# Tuning an antibody Fv against a DUF397 protein

The serine at the very end of the target sequence was the site's most distinctive residue: both chains of the starting antibody hydrogen-bonded to it. It followed an alanine-rich helix, with an acidic loop and a tryptophan nearby. The target was a DUF397 domain-containing protein from Actinomycetes, possibly just one domain of it.

Target: MSSEDATSLLFTGIDPNTGGGGSPTVWVDDENWDILVQSTTADGATITKIGDTEWVPGHAKGVPAHESVIRIPSRMVPILRKACDVAEQRAAADGS

Starting Fv: VH: QVQLVQSGAEVVKPGASVKVSCKASGYTFSNPWIHWVRQAPGQGLEWIGSISRYSGKTNYAQKFQGRATLTVDTSISTAYMELSRLRSDDTAVYYCTRRASYKGKRKKVWGKGTTVTVSS VL: DIVMTQTPLSLSVTPGQPASISCKSSQSVDDPDIPTIVSWYLQKPGQSPQSLIYKVSNRYSGVPDRFSGSGSGTDFTLKISRVEAEDVGVYYCGQATANGTTFGSGTKVEIK

Here is the predicted structure of the unmutated complex.
């Protein structure tokens, strides 16, 4: 799509406790209905626990270098739920 | 490359049911929703409903609620539309349609249609 | 349900001349969570419908740039800047919402 790629991102919500700096934020990408999340990197202990556990039998352990673990605060759960609903509803409307 | 292949024409009696299939070839579809649209002879387009291949969630036009049933079989990339208690005014061409994206190009794919004739 | 009123019902155009088709919805489509999703379709004689325009003004791949869509609120327009012989057929608008799609009744475009 054109130089208006920013118009394809649907702002869904920001942490209600924002101080104006980097705050958890959620968008829906209206080209493919992915959810984009800005939030803090999980702490090292959490990442290590995730990477050292076999969550799915036969699946390789570890967090690949090109992937990240982020933490979304529980106060953002209603906004994340809204983003999921918006993504699904917009995909349904677009497919018609 | 990207096609929706529909089942063949049907002639059915009033009161019976019909089940139309729509098979996707390929996996480049970017939208999980499959939509069903019909067109009676000499008439316009009429939306029947939609189904998500990810969740199986359905939406139906009010007119078809309780008569139309949409299903998917993801193992064979096929969606189905069943219409029950058929009447003569259900005679129409039934289309499936779905959005695809191939190499960044946005396309909307329509099946060729399945003619359903309800005749005594 | 939203009603899409499409005008005119038929249009006879001299080749090379412009054409304009109007579609008016009974309710505003400017939902903040599901912004305007109005589409335009062409059905050539004996063929399946084909999609021309999505999200009011965006052309699908392969659609000639002589087709343009515009509008907001309840009023939407498809324009063909110079009608060609292959543009003959029935044009439909459609408005999609979370609860489904409503089509206009169609506009038959013919060449004089």
């Amino acid at each position: 799509m054109s130089s208006e790629d920013a118009t394809s991102l649907l702002f869904t919500g920001i942490d209600p406790n924002t101080g104006g700096g980097g705050s958890p934020t959620v968008w829906v990408d209206d080209e493919n209905w992915d959810i984009l999340v800005q939030s803090t990197t999980a702490d090292g202990a959490t990442i290590t626990k995730i990477g050292d556990t076999e969550w799915v039998p036969g699946h390789a352990k570890g967090v690949p270098a090109h992937e990240s673990v982020i933490r979304i605060p529980s106060r953002m759960v209603p906004i994340l739920r809204k983003a999921c609903d918006v993504a699904e509803q917009r995909a349904a409307a677009d497919g018609s | 490359q990207v096609q929706l292949v529909q089942s063949g024409a049907e002639v059915v009696k009033p009161g019976a049911s019909v089940k139309v299939s729509c098979k996707a070839s390929g996996y480049t579809f970017s939208n999980p929703w499959i939509h069903w649209v019909r067109q009676a002879p000499g008439q316009g387009l009429e939306w029947i409903g939609s189904i998500s291949r990810y969740s199986g969630k359905t939406n139906y036009a009010q007119k078809f609620q309780g008569r139309a049933t949409l299903t998917v079989d993801t193992s064979i990339s096929t969606a189905y539309m069943e219409l029950s208690r058929l009447r003569s005014d259900d005679t129409a061409v039934y289309y499936c349609t779905r959005r695809a994206s191939y190499k960044g190009k946005r396309k909307k794919v329509w099946g060729k249609g399945t003619t359903v004739t309800v005749s005594s | 349900d939203i009603v899409m009123t499409q005008t005119p019902l038929s249009l006879s155009v001299t080749p090379g001349q412009p054409a304009s088709i109007s579609c008016k919805s009974s309710q505003s489509v400017d939902d903040p969570d599901i912004p305007t999703i109005v589409s335009w379709y062409l059905q050539k004689p004996g063929q399946s419908p084909q999609s021309l325009i999505y999200k009011v003004s965006n052309r699908y791949s392969g659609v000639p740039d002589r087709f343009s869509g515009s509008g907001s609120g309840t009023d939407f327009t498809l324009k063909i800047s110079r009608v060609e012989a292959e543009d003959v057929g029935v044009y439909y608008c459609g408005q999609a919402t979370a609860n489904g799609t409503t089509f206009g009744s169609g506009t038959k475009v013919e060449i004089k």

All structures and outcomes here came from computational prediction, so real binding may differ. Binder residues are marked HC (heavy chain) or LC (light chain), and unmarked residues belong to the target. Numbering runs sequentially along each chain, not by an antibody scheme.

## HC Ser55→Asp and LC Thr101→Val

HC Ser55→Asp with LC Thr101→Val: predicted binding went down against the starting design. In CDR-H2, HC Asp55 put a negative charge beside Glu88, which the serine had only grazed. In CDR-L3, LC Val101 still touched Ser96 but lacked threonine's hydrogen-bonding hydroxyl. Either could have hurt.

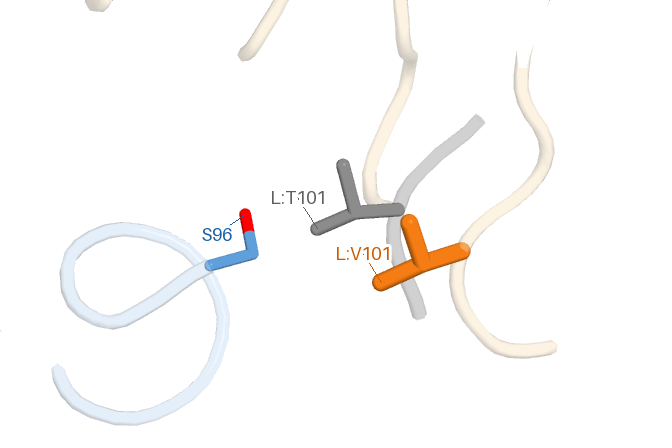
LC Thr101→Val beside Ser96, with the old side chain gray, the new one orange and target residues blue. In every panel, a dashed line is a polar contact in that particular model; only those that persist from model to model count as bonds in the text.

## HC Asn31→Leu and HC Arg99→Pro

Per the model, HC Asn31→Leu with HC Arg99→Pro probably lowered affinity. HC Asn31 (CDR-H1) had hydrogen-bonded to the Ala91 backbone, and HC Arg99 (CDR-H3) had paired with Asp94; both had touched target Trp33. Neither replacement could keep those polar bonds, but the mutant's placement was too uncertain to interpret.

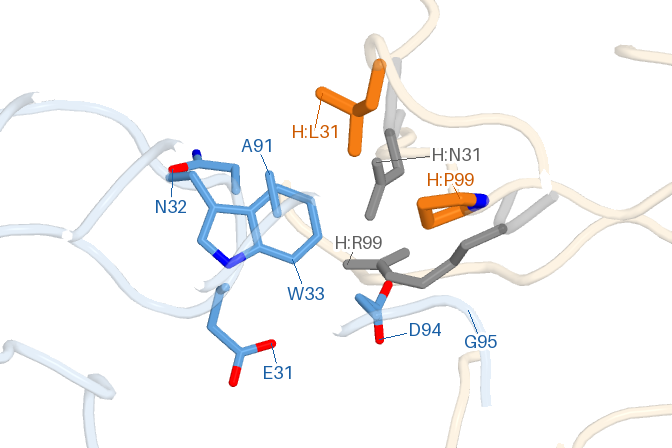
HC Asn31→Leu and HC Arg99→Pro with target Trp33, Ala91 and Asp94.

## HC Ser30→Ala and LC Ile34→Asn

Basically, HC Ser30→Ala with LC Ile34→Asn left predicted binding about where it was. HC position 30 only brushed target Trp33 either way. In CDR-L1, LC position 34 traded contact with Gln89 for Arg90. LC Pro35 gained a backbone hydrogen bond to Arg90 while LC Asp33 lost its Lys82 salt bridge, perhaps an even exchange.

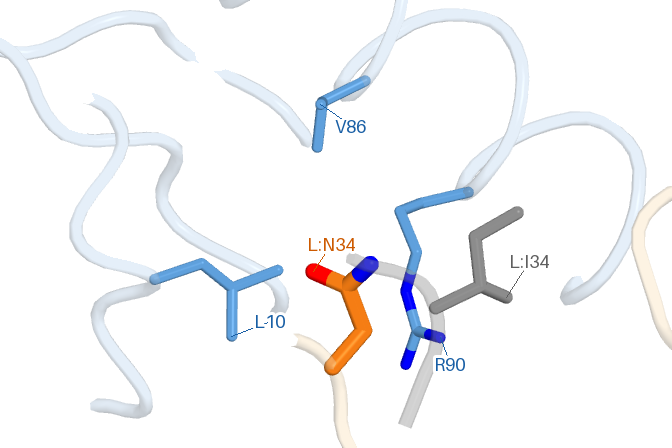
LC Ile34→Asn near Leu10, Val86 and Arg90, with the old binder laid onto the new pose.

## HC Trp33→Met and HC Asn59→Leu

With HC Trp33→Met and HC Asn59→Leu swapped in, the Fv ended up a weaker predicted binder. The CDR-H1 tryptophan had covered Glu88, Ala91 and Ala92, whereas methionine reached only the alanines. The pose moved and HC Asn31 lost its hold. HC position 59 stayed peripheral, so I suspect the missing ring.

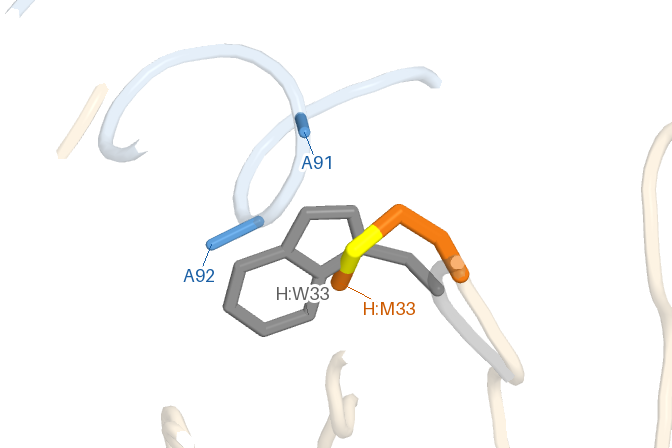
HC Trp33→Met near Ala91 and Ala92, with the old binder laid onto the new pose.

## LC Ile34→Val and LC Thr101→Ile

LC Ile34→Val with LC Thr101→Ile: computed binding dropped below the best design so far. The pose shifted, and LC Val34 met Val86 and Arg90 instead of Gln89. LC Ile101, like valine earlier, touched Ser96 without hydrogen bonding, hinting that the hydroxyl mattered.

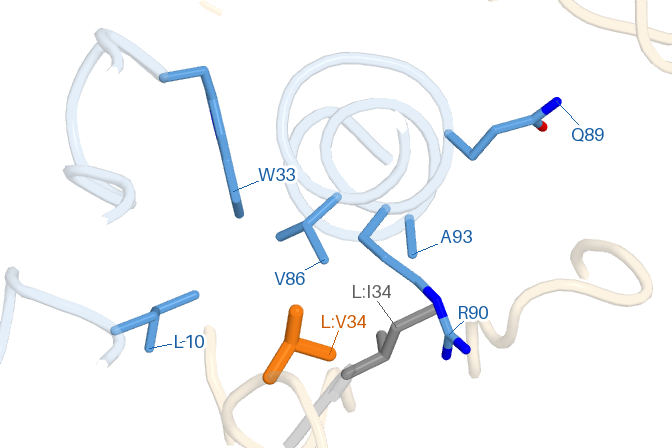
LC Ile34→Val near Val86, Gln89 and Arg90.

## HC Arg106→Lys and LC Lys55→Phe

According to the model, HC Arg106→Lys with LC Lys55→Phe probably cut affinity sharply. HC Arg106 (CDR-H3) had formed salt bridges with Glu31 and Asp94, and LC Lys55 (CDR-L2) with Asp30. No reliable pose emerged. Losing a charge and arginine's broad guanidinium group plausibly undermined recognition of this acidic patch.

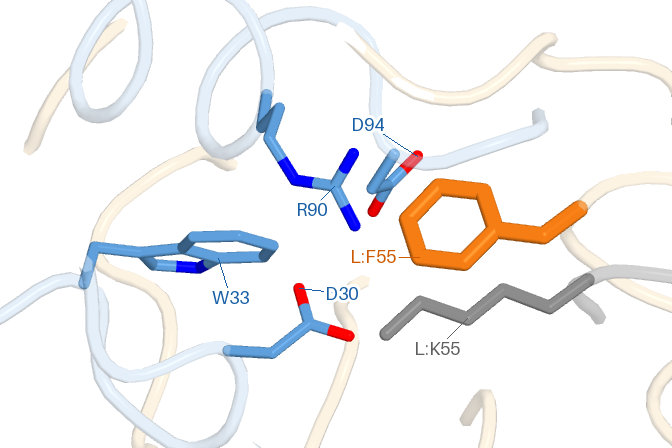
LC Lys55→Phe with target Asp30, Trp33, Arg90 and Asp94.

## HC Trp33→Phe and LC Ile34→Gly

In short, HC Trp33→Phe with LC Ile34→Gly pushed predicted binding upward, and both were carried forward. Unlike methionine, phenylalanine kept contact with Glu88 as well as Ala91 and Ala92. Glycine gave up Gln89 but may have let CDR-L1 settle differently. HC Ser55 gained a hydrogen bond to Glu88 as HC Lys57 lost its salt bridge there, and HC Arg99 paired with Glu31. Neither mutation was tested alone.

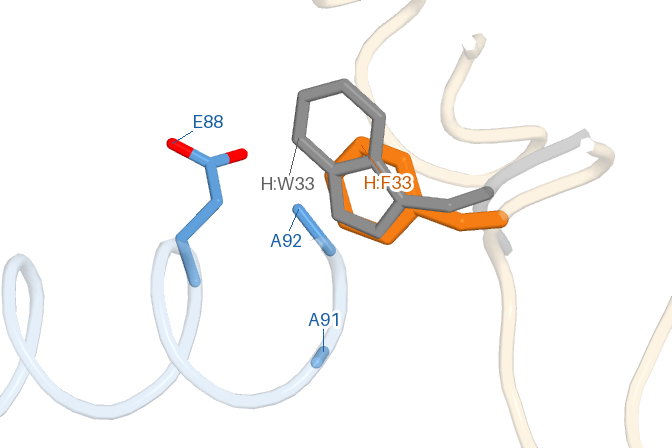
HC Trp33→Phe against Glu88, Ala91 and Ala92.

## HC Lys108→Asn and LC Gly34→Val

Swapping in HC Lys108→Asn and LC Gly34→Val left a binder expected to be weaker than the new best. The CDR-H3 lysine had hydrogen-bonded to the backbones of Gly95 and Ser96; the shorter, neutral asparagine reached only Gly95. The pose moved, HC His35 also lost its bond to Ser96, and LC Val34 found no lasting contact.

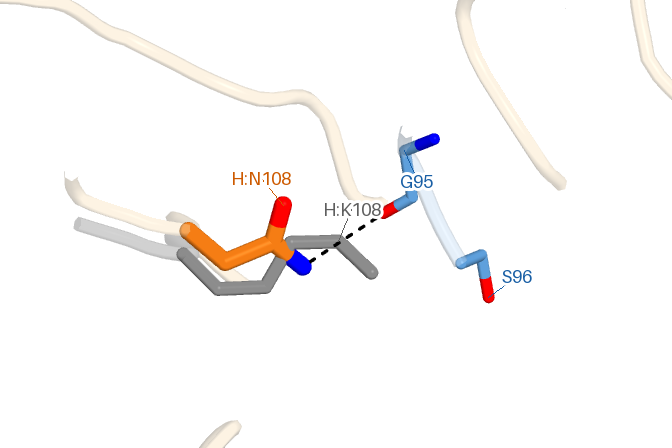
HC Lys108→Asn beside Gly95 and Ser96.

## HC Thr97→Ala and LC Asp31→Ile

HC Thr97→Ala with LC Asp31→Ile: predicted binding fell far below the best design so far. HC Thr97 had only skimmed Gly95, and alanine lost even that. In CDR-L1, isoleucine replaced a salt bridge to Arg90 with simple packing. The lost charge pair looked the likelier cause.

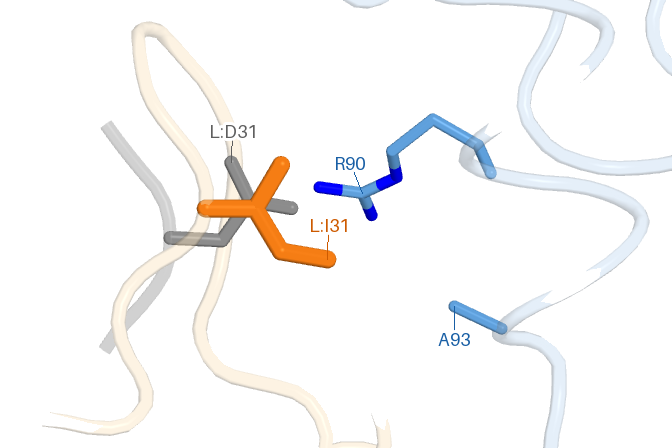
LC Asp31→Ile near Arg90 and Ala93.

## HC Arg99→Met and LC Ile37→Val

Per the model, HC Arg99→Met with LC Ile37→Val probably boosted affinity, and both were kept. Methionine retained contact with target Trp33 but surrendered the salt bridges to Glu31 and Asp94. LC Val37 kept Ala93 and released Arg90. Meanwhile, HC Arg106 gained contacts with the Asp30 backbone and target Trp33, and LC Lys55 with Asp94. Perhaps the acidic patch already had enough positive partners, though the gain belonged to the pair.

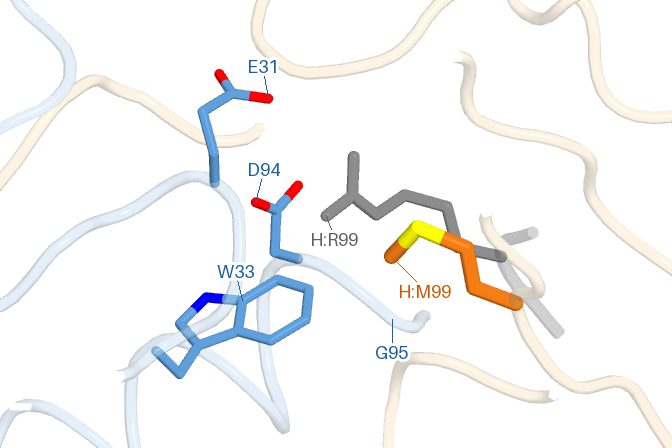
HC Arg99→Met near target Glu31, Trp33 and Asp94.

## LC Asp31→Asn and LC Val37→Phe

Basically, LC Asp31→Asn with LC Val37→Phe pushed computed binding downward. Asparagine reduced the Arg90 salt bridge to a hydrogen bond. Phenylalanine reached beyond Ala93 to target Trp33, Arg90 and Asp94, but HC Asn31 and HC Met99 lost that tryptophan. The ring may have crowded them out.

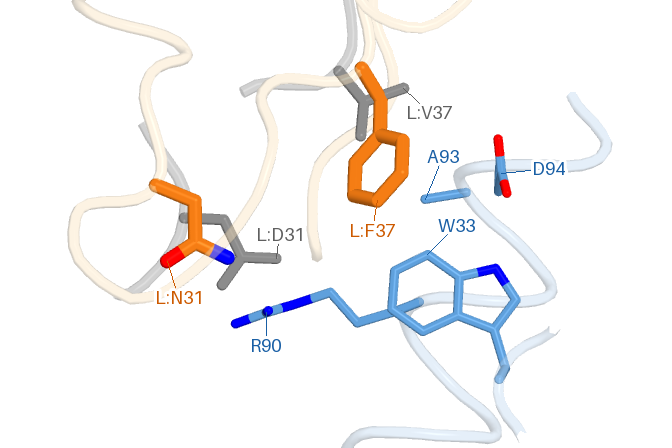
LC Val37→Phe and LC Asp31→Asn with target Trp33, Arg90, Ala93 and Asp94.

## LC Gly34→Leu and LC Asn58→Ser

With LC Gly34→Leu and LC Asn58→Ser in place, the mutant came out a weaker predicted binder. Leucine leaned on Arg90, which glycine had hardly touched, and LC Asp31 lost its salt bridge there, possibly through crowding. In CDR-L2, LC Ser58 shed only a glancing contact with Glu4.

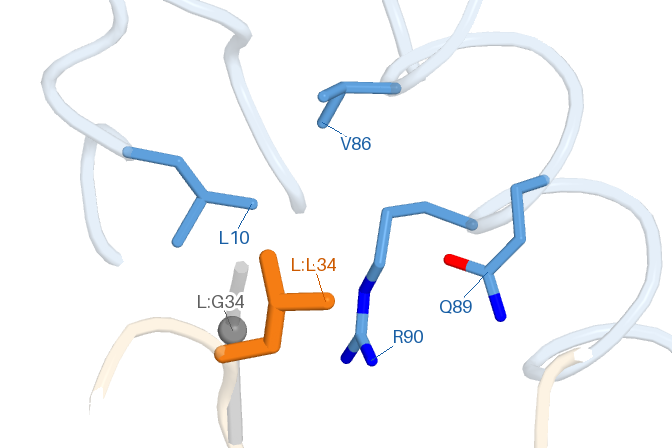
LC Gly34→Leu near Leu10, Val86, Gln89 and Arg90.

## LC Pro35→Phe and LC Val37→Asp

LC Pro35→Phe with LC Val37→Asp: modelled binding went steeply down. Phenylalanine exchanged proline's backbone hydrogen bond to Arg90 for packing against Ser8, Asp30 and Arg90. LC Asp37 left Ala93 and paired with Arg90, but sat close to Asp94, probably a repulsive arrangement. HC Arg106 also lost its Glu31 salt bridge.

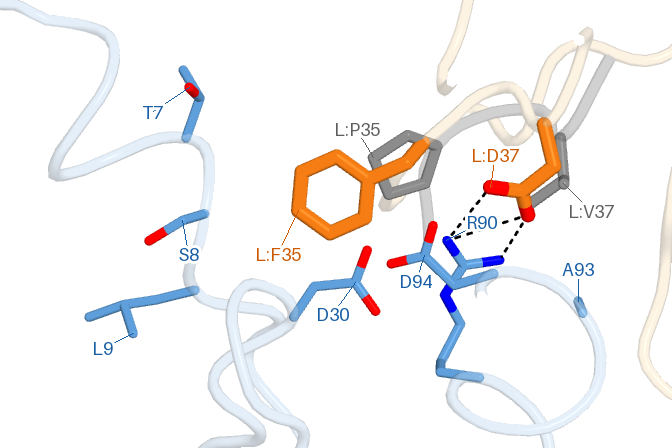
LC Pro35→Phe and LC Val37→Asp with Ser8, Asp30, Arg90 and Asp94.

## LC Tyr54→Arg and LC Lys55→Tyr

By the model's estimate, LC Tyr54→Arg with LC Lys55→Tyr probably lowered affinity a great deal. LC Lys55 had bridged Asp30, Glu31 and Asp94; tyrosine touched and hydrogen-bonded to Asp94 alone. The new framework arginine, replacing a marginal contact, paired with Asp94 while HC Arg106 lost it. Moving the charge one position apparently did not compensate.

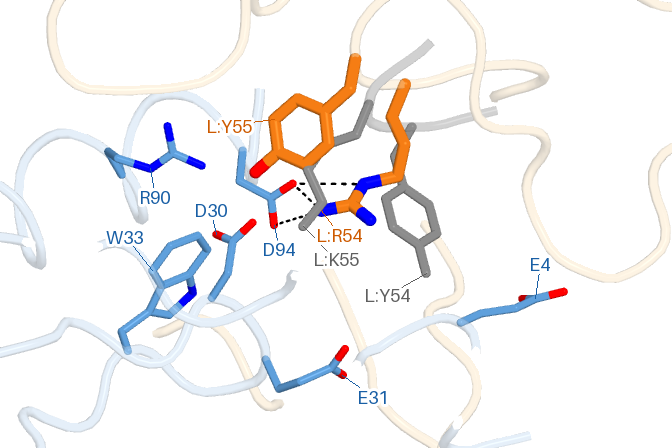
LC Lys55→Tyr and LC Tyr54→Arg near Asp30, Glu31 and Asp94.

## HC Arg106→Pro and LC Asp33→Asn

Put simply, HC Arg106→Pro with LC Asp33→Asn pushed predicted binding down. Proline kept none of arginine's contacts with target Asp30, Glu31, Trp33 and Asp94. LC position 33 rested on Val86 either way, making the lost arginine the main suspect.

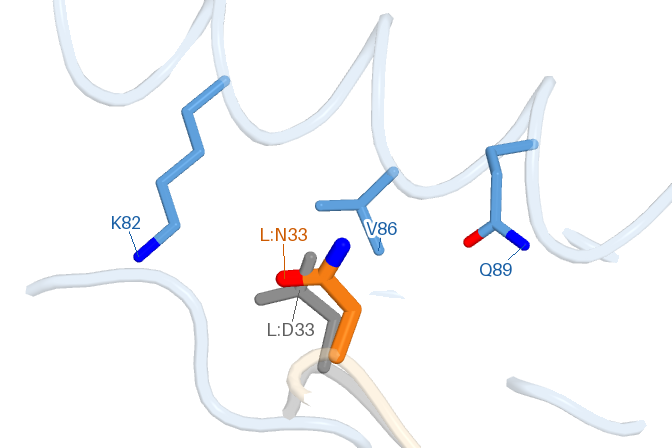
LC Asp33→Asn near Lys82, Val86 and Gln89.

## The final design

The overall best carried HC Trp33→Phe, HC Arg99→Met, LC Ile34→Gly and LC Ile37→Val. It was predicted to bind far better than the start, with moderate confidence in the interface.

Final Fv: VH: QVQLVQSGAEVVKPGASVKVSCKASGYTFSNPFIHWVRQAPGQGLEWIGSISRYSGKTNYAQKFQGRATLTVDTSISTAYMELSRLRSDDTAVYYCTRMASYKGKRKKVWGKGTTVTVSS VL: DIVMTQTPLSLSVTPGQPASISCKSSQSVDDPDGPTVVSWYLQKPGQSPQSLIYKVSNRYSGVPDRFSGSGSGTDFTLKISRVEAEDVGVYYCGQATANGTTFGSGTKVEIK

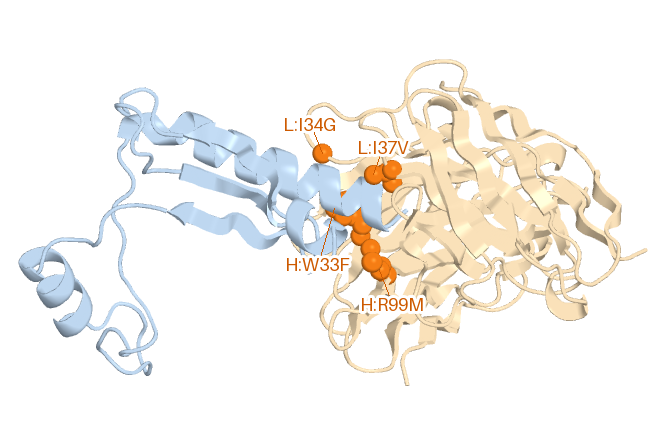
The final complex, with the target pale blue, the binder pale orange and side chains that differ from the start as orange spheres.

## What this target wants

Because mutations came in pairs, these preferences are inferences. At the chain end, the predictions favor hydrogen-bond donors: HC His35, HC Lys108, LC Tyr41 and LC Thr101 held the Gly95–Ser96 tail. The acidic patch of Asp30, Glu31 and Asp94 suited HC Arg106 and LC Lys55, while uncharged HC Met99 could sit against target Trp33.

Along the helix, they favor an aromatic ring at HC position 33 over Ala91 and Ala92, HC Asn31 bonding to the Ala91 backbone, and a small hydrophobe at LC position 37 on Ala93. Arg90 was best served by LC Asp31 and the LC Pro35 backbone, with glycine between them at LC position 34.

The predictions argue against new acids beside Glu88 or Asp94, aromatics at LC position 55, hydrophobes at LC position 101, and added bulk in CDR-L1, even when it makes more contact.